User: The target is L-2,4-diaminobutyric acid acetyltransferase from Halomonas elongata.

Target sequence: MNATTEPFTPSADLAKPSVADAVVGHEASPLFIRKPSPDDGWGIYELVKSCPPLDVNSAYAYLLLATQFRDSCAVATNEEGEIVGFVSGYVKSNAPDTYFLWQVAVGEKARGTGLARRLVEAVMTRPEMAEVHHLETTITPDNQASWGLFRRLADRWQAPLNSREYFSTDQLGGEHDPENLVRIGPFQTDQI

Starting minibinder: LFGLTDEQSPKYKAMLVKLMDQVLDGEGTPRQIMERLLAEAPEEDRAIFRQNMDLAVKHFFGVN

In silico complex, binder last:
């Protein structure tokens, strides 16, 4: 078998949705959000691997995100330097006011801290994102945690949220999981 | 940044972004889109961009 790789399909689905995304009590350790670096590829890979049902890319793919797409991605680390959160995405070339979010992942140890929101907002408030006024992503219909996250982001950003049915690249003869394209905007990143 | 000059790096990133856009828009397989984008690249850049895009397509989309 020489073709064992998994196809990558962009998705904003949270791998480990938190049922308690409210204010975390005194148990929360401090979390630090930064741009990824080349050394983070393995730590991101391990995080995403621990977060089913997210699609797992190779460690090389996460290295690529940490270098070529560094300005549009973020990691969160705990006090031990372990990667416990990750967001990836990019600014679309055919719609340069639109950020497309590929993945957001929050590890079990960071649940209930609002980390997914904090990661997305950390990216969206960067100088590199000053001309971004829309966020797009894809969400499966039954992922209530992801829907909740993006509805709350839209409310916080005082921006409309719209969705439409979105199909994967291949529906012929194969299985397809319907996804929705979610679009938040317009917003101003200096109002976040 | 695999063997890319300072002038090549932003061009290569722009090509990657176009690849992602076109995959999302269903404009072909990742490999088909890669070949179209390489054909549009400056001739002197094509060899190094192909080497990098082969790895990106393989590892990002799971195509050998």
């Amino acid at each position: 078998m020489n073709a064992t790789t998994e196809p990558f399909t962009p998705s904003a689905d949270l791998a480990k949705p938190s049922v308690a995304d409210a204010v975390v009590g005194h148990e929360a350790s401090p979390l630090f959000i930064r741009k990824p670096s080349p050394d983070d590829g393995w730590g991101i890979y391990e995080l995403v691997k621990s977060c089913p049902p997210l699609d797992v890319n190779s460690a090389y793919a996460y290295l690529l995100l940490a270098t070529q797409f560094r300005d549009s991605c973020a990691v969160a680390t705990n006090e031990e330097g372990e990667i416990v959160g990750f967001v990836s995405g990019y600014v679309k070339s055919n719609a340069p006011d639109t950020y497309f979010l590929w993945q957001v992942a929050v590890g079990e140890k960071a649940r209930g801290t609002g980390l997914a929101r904090r990661l997305v907002e950390a990216v969206m408030t960067r100088p590199e994102m000053a001309e971004v006024h829309h966020l797009e992503t894809t969400i499966t219909p039954d992922n209530q945690a992801s829907w909740g996250l993006f509805r709350r982001l839209a409310d916080r950003w005082q921006a409309p949220l719209n969705s439409r049915e979105y199909f994967s690249t291949d529906q012929l003869g194969g299985e397809h999981d319907p996804e929705n394209l979610v679009r938040i905007g317009p917003f101003q990143t200096d109002q976040i | 940044l695999f063997g890319l000059t300072d002038e090549q790096s932003p061009k290569y990133k722009a090509m990657l972004v176009k690849l992602m856009d076109q995959v999302l828009d269903g404009e072909g397989t990742p490999r088909q889109i890669m070949e179209r984008l390489l054909a549009e690249a400056p001739e002197e850049d094509r060899a190094i961009f192909r080497q990098n895009m082969d790895l990106a397509v393989k590892h990002f989309f799971g195509v050998n």

Every structure and outcome here is a computed prediction, with no lab measurement behind it. What do the binder mutations D21→Y and V63→H do?

Model: D21 hydrogen-bonds to target Y90, S93 and the backbone of S93 and N94, while V63 grazes target T5. The variant is predicted to bind far worse and is dropped. It has no reliable pose, possibly because tyrosine cannot fit aspartate's polar niche, though either mutation could be responsible.

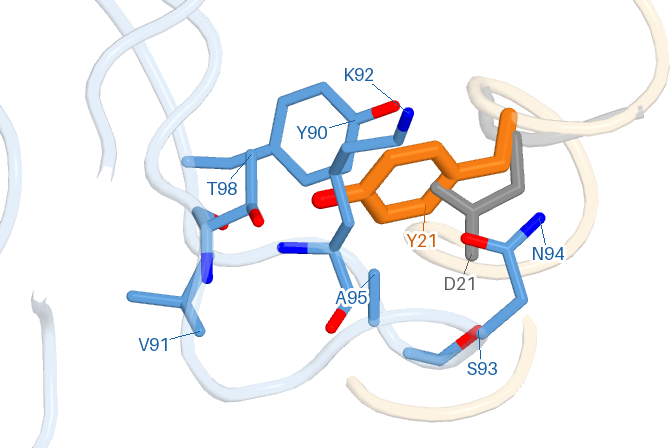
D21→Y is overlaid on the earlier pose near target Y90, S93 and N94, with the old side chain gray, the new one orange and the target blue. Dashes in these pictures mark polar contacts in a single prediction; the text follows the consensus of the predictions, so the two can differ.

User: What about G62→Q?

Model: The backbone of this loop glycine hydrogen-bonds to target T5. Predicted binding is essentially unchanged, so glycine stays. Glutamine loses the bond and only brushes target V56 and N57, suggesting that the bond matters little.

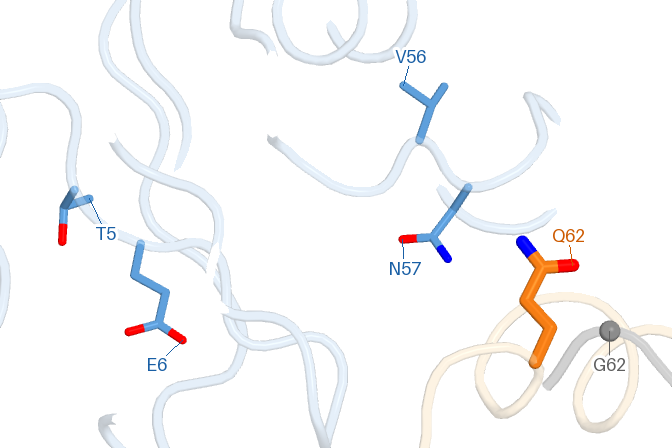
G62→Q is shown with target T5, V56 and N57.

User: And F2→L with L16→Q?

Model: F2, in the opening loop, rests on target Y60, and L16, in helix 1, lies against target L64 and F69. The pair underperforms in silico and is discarded. No dependable pose emerges, but polar glutamine plausibly suits that hydrophobic patch poorly.

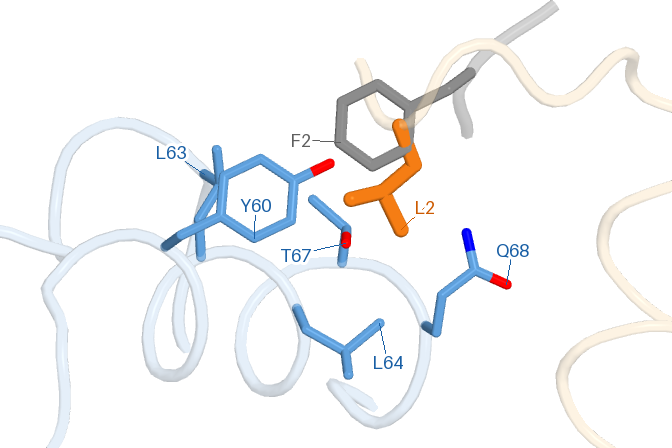
F2→L is shown with target Y60, L63 and L64.

User: How does L1→F fare?

Model: L1 only skims target Q68. The modelled interface holds level, and the parent sequence stands. Phenylalanine finds no lasting contact, so its larger surface apparently goes unused.

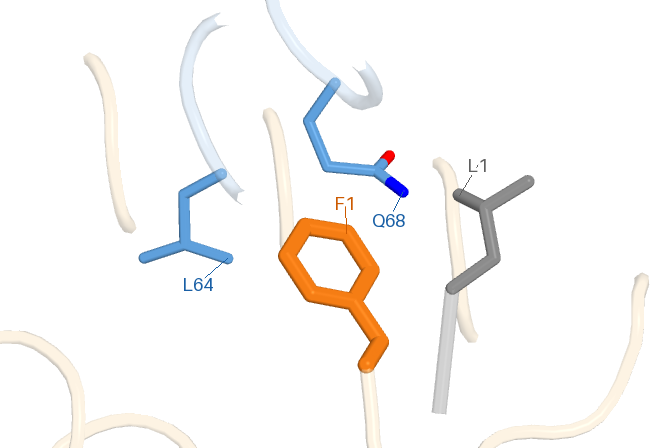
L1→F appears beside target L64 and Q68.

User: What happens with Y12→F and V17→S?

Model: Both sit in helix 1, where Y12 grazes target Q68 and V17 contacts target F69, Y90 and S93. Predicted binding is stronger, and this becomes the parent sequence. F12 settles against Q68, while S17 keeps only Y90. Losing the tyrosine hydroxyl or shrinking position 17 may help the helix seat itself, but their effects cannot be separated.

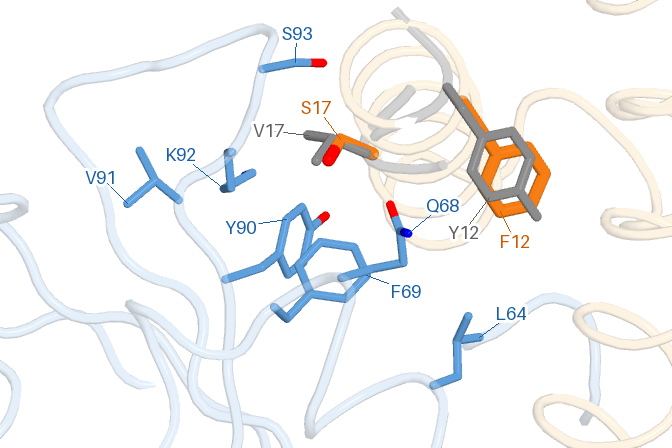
V17→S and Y12→F appear with target Q68, F69 and Y90.

User: And S9→N with K13→H?

Model: On the same helix, S9 hydrogen-bonds to target Q68, and K13 leans on target Q68 and F69. The modelled interface improves, so both mutations carry forward. N9 keeps the bond, while H13 adds one to the Q68 backbone and still meets F69. Binder L16 also gains contact with Q68, and binder H59 with target A61. Histidine's ring may help by combining packing with hydrogen bonding, though N9 could contribute too.

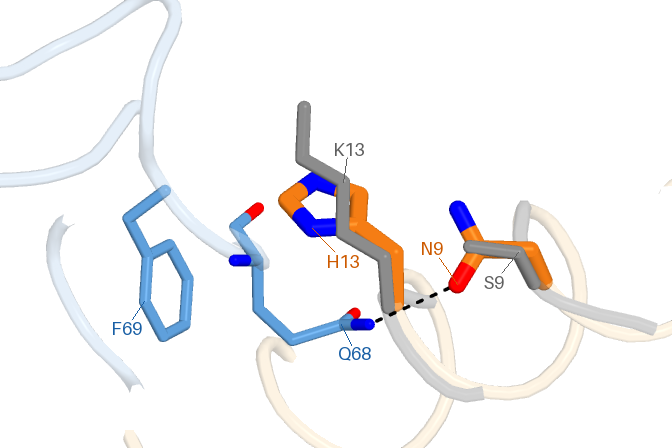
K13→H and S9→N are shown with target Q68 and F69.

User: What does D21→H do?

Model: D21 sits against the target's K92 to N94 loop, bonding to that loop and to target Y90. The variant is a much poorer predicted binder and is dropped. It cannot be placed reliably, probably because histidine cannot reproduce the bonds of a compact carboxylate.

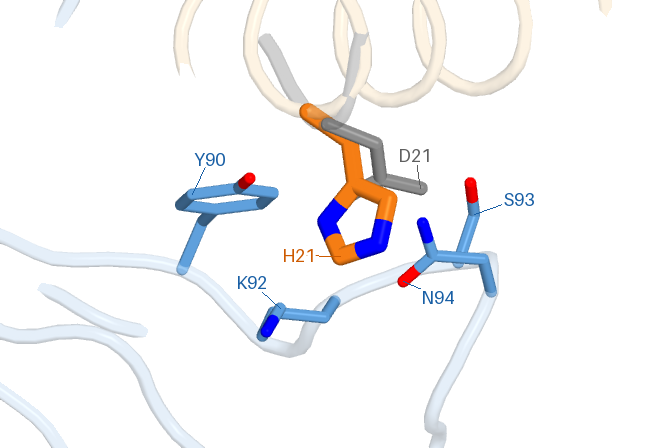
D21→H is overlaid on the earlier pose near target Y90, S93 and N94.

User: How about H59→Y and F61→G?

Model: In helix 3, H59 hydrogen-bonds to target S58 and touches target Y60 and A61, while F61 has no stable partner. Predicted binding is weaker, so neither mutation is kept. The binder shifts, with Y59 against target N57 and Y60, and G61 grazing target T5. The lost S58 bond or a helix loosened by glycine could explain it.

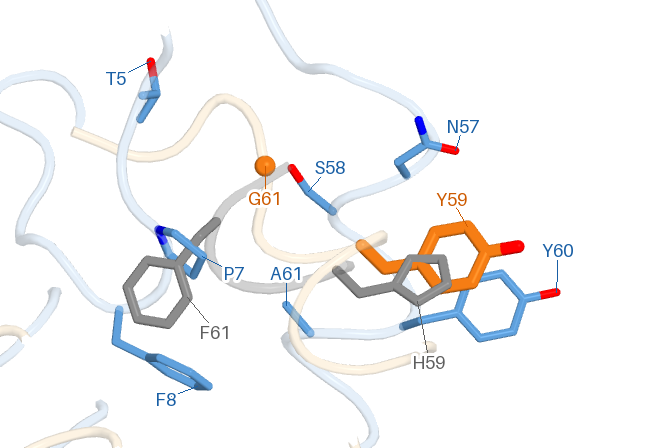
H59→Y and F61→G appear with target T5, N57, S58 and Y60.

User: And L4→M with F60→M?

Model: Loop residue L4 brushes target Q68, and F60, in helix 3, rests on target L64 and L65. The variant performs comparably in silico, leaving the parent sequence unchanged. M4 still brushes Q68, and M60 meets target L64 and W102, apparently trading one hydrophobic contact for another.

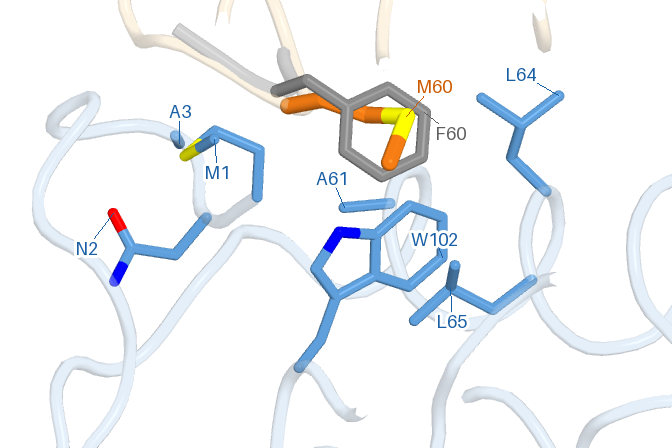
F60→M is shown with target L64, L65 and W102.

User: What comes of S17→F and V23→S?

Model: S17 contacts target Y90, while V23, further along helix 1, skims target S168. The modelled interface deteriorates sharply, and the pair is discarded. F17 reaches target F69 as well as Y90, and S23 has no steady contact. Binder H13 loses F69 and gains a bond to target Q68, while binder F60 picks up F69. The new ring may displace H13, or serine may weaken the helix at position 23.

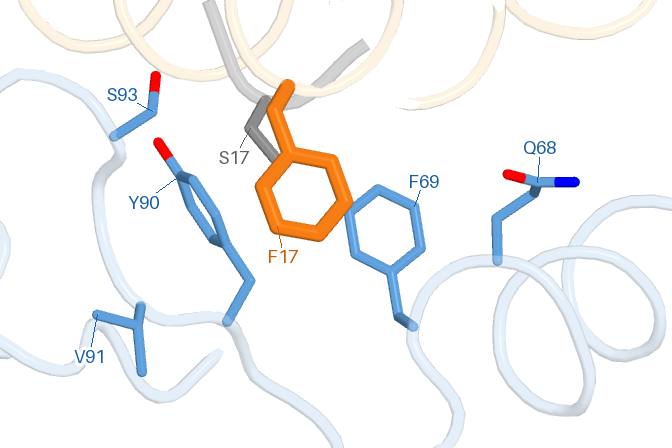
S17→F appears among target Q68, F69 and Y90.

User: What about L1→E and A56→R?

Model: In this parent sequence, L1 lies against target L64 and Q68, and A56, in helix 3, grazes L64. The variant is predicted to bind far worse and is set aside. There is no trustworthy pose, but either new charge could be costly beside a hydrophobic leucine.

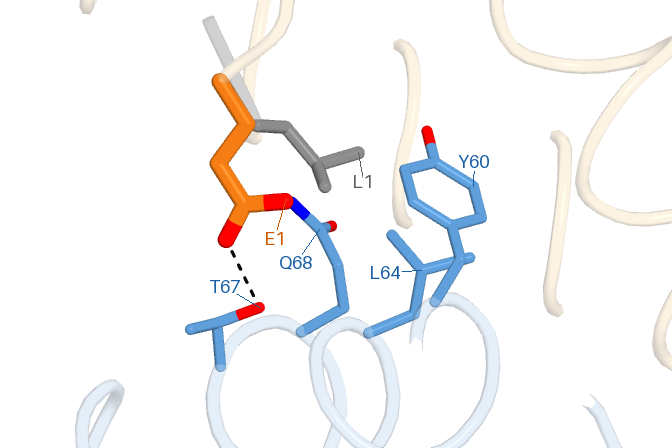
L1→E is shown with target Y60, L64 and Q68.

User: And L1→M with N9→R?

Model: L1 touches target L64 and Q68, and N9 hydrogen-bonds to Q68. Predicted binding is much weaker, so the parent sequence stays. M1 contacts target Y60 and L64, whereas R9 hardly reaches Q68. The lost bond is a plausible cause, though neither mutation is tested alone.

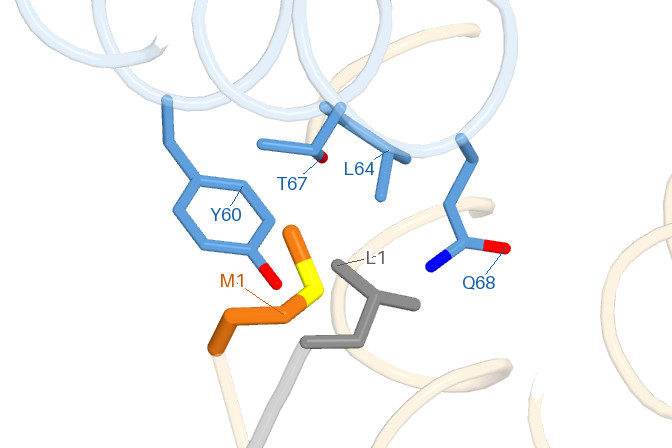
L1→M appears beside target Y60, L64 and Q68.

User: How does D21→N fare?

Model: D21 supplies the hydrogen bonds to target Y90, S93 and N94. The variant underperforms heavily in silico and is dropped, with no reliable pose. Asparagine is nearly the same size, so the site probably needs aspartate's negative charge or both of its acceptor oxygens. That also fits the tyrosine and histidine results.

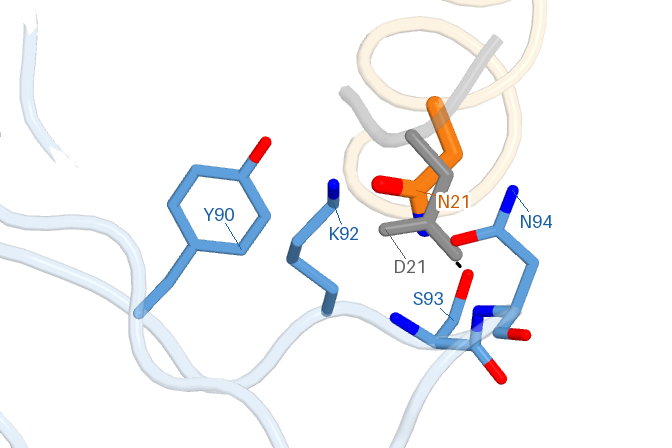
D21→N is shown with target Y90, S93 and N94.

User: What happens with S17→V and F60→M?

Model: S17 touches target Y90, and F60 touches target L64 and L65. This is a far poorer predicted binder, and it is not kept. V17 regains target F69 and S93, while M60 meets target L64 and W102 and bonds through its backbone to target N57. These contacts do not explain the loss. Since F60→M is tolerated alongside L4→M, suspicion falls on valine or the combination.

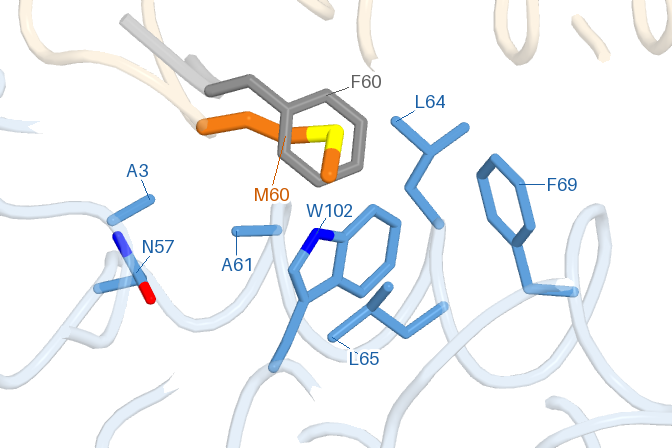
F60→M appears with target N57, L64 and W102.

User: And S17→Y with F61→W?

Model: S17 rests on target Y90, and F61 has no steady partner. Predicted binding is about the same, so the parent sequence stands. Y17 contacts target F69 and Y90 and bonds to the target Q68 backbone, while W61 grazes target P7 and P10. Binder H13 and M20 gain bonds to Q68 and Y90 respectively, but H13 loses F69. Gains and losses may cancel.

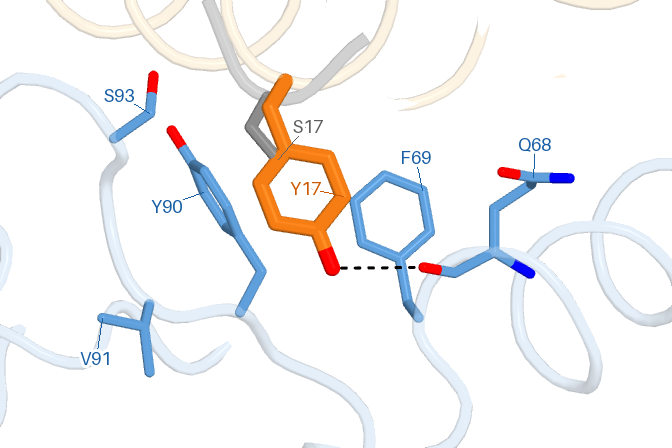
S17→Y is shown with target Q68, F69 and Y90.

User: What does F61→W do alone?

Model: F61, in helix 3, makes no lasting contact with the target. The variant outperforms the parent sequence in silico and replaces it. W61 lies against target P7 and F8 and hydrogen-bonds to the F8 backbone, probably through the indole NH that phenylalanine lacks. The previous variant differs only by S17→Y, so tyrosine there appears to cancel this benefit.

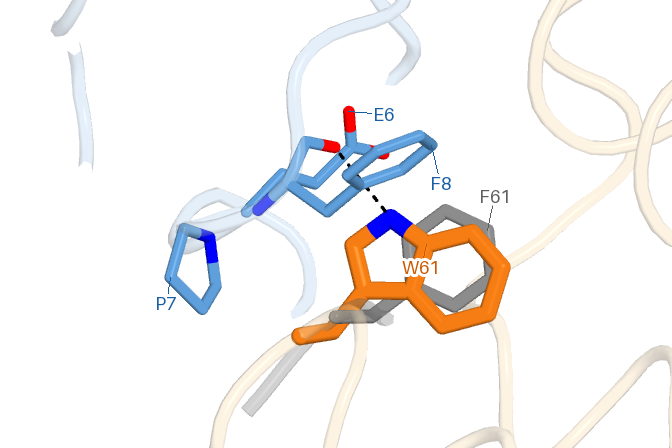
F61→W appears beside target E6, P7 and F8.

User: Which design comes out best, and what does this target want?

Model: The best carries S9→N, Y12→F, K13→H, V17→S and F61→W, and is predicted to bind far better than the start.

Final sequence: LFGLTDEQNPKFHAMLSKLMDQVLDGEGTPRQIMERLLAEAPEEDRAIFRQNMDLAVKHFWGVN

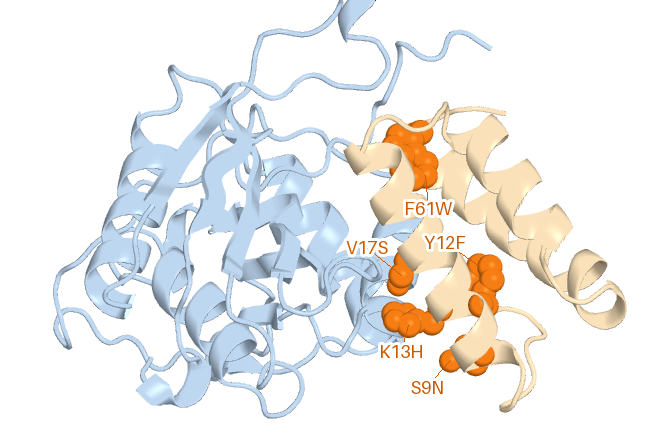
The final complex shows the target in pale blue and the binder in pale orange, with mutated side chains as orange spheres.

The predictions most clearly favor aspartate at binder position 21, bonded to target Y90, S93 and N94. Around target Q68 and F69, they favor hydrogen-bonding side chains at 9 and 13, hydrophobic ones at 12 and 16, and a small serine at 17, although most of that evidence comes from paired mutations. Binder M20 and L24 cover target aromatics, D25 bonds to target N94, and L55 meets target Y60, but none of these four is varied.

In helix 3, the predictions favor histidine at 59 for target S58, a hydrophobic side chain at 60 for the patch around target L64, and tryptophan at 61 for target P7 and F8. They argue against replacing D21, even with asparagine. More tentatively, they disfavor larger residues at 17, charged or polar groups facing target L64, and giving up the hydrogen bonds at 9 and 59.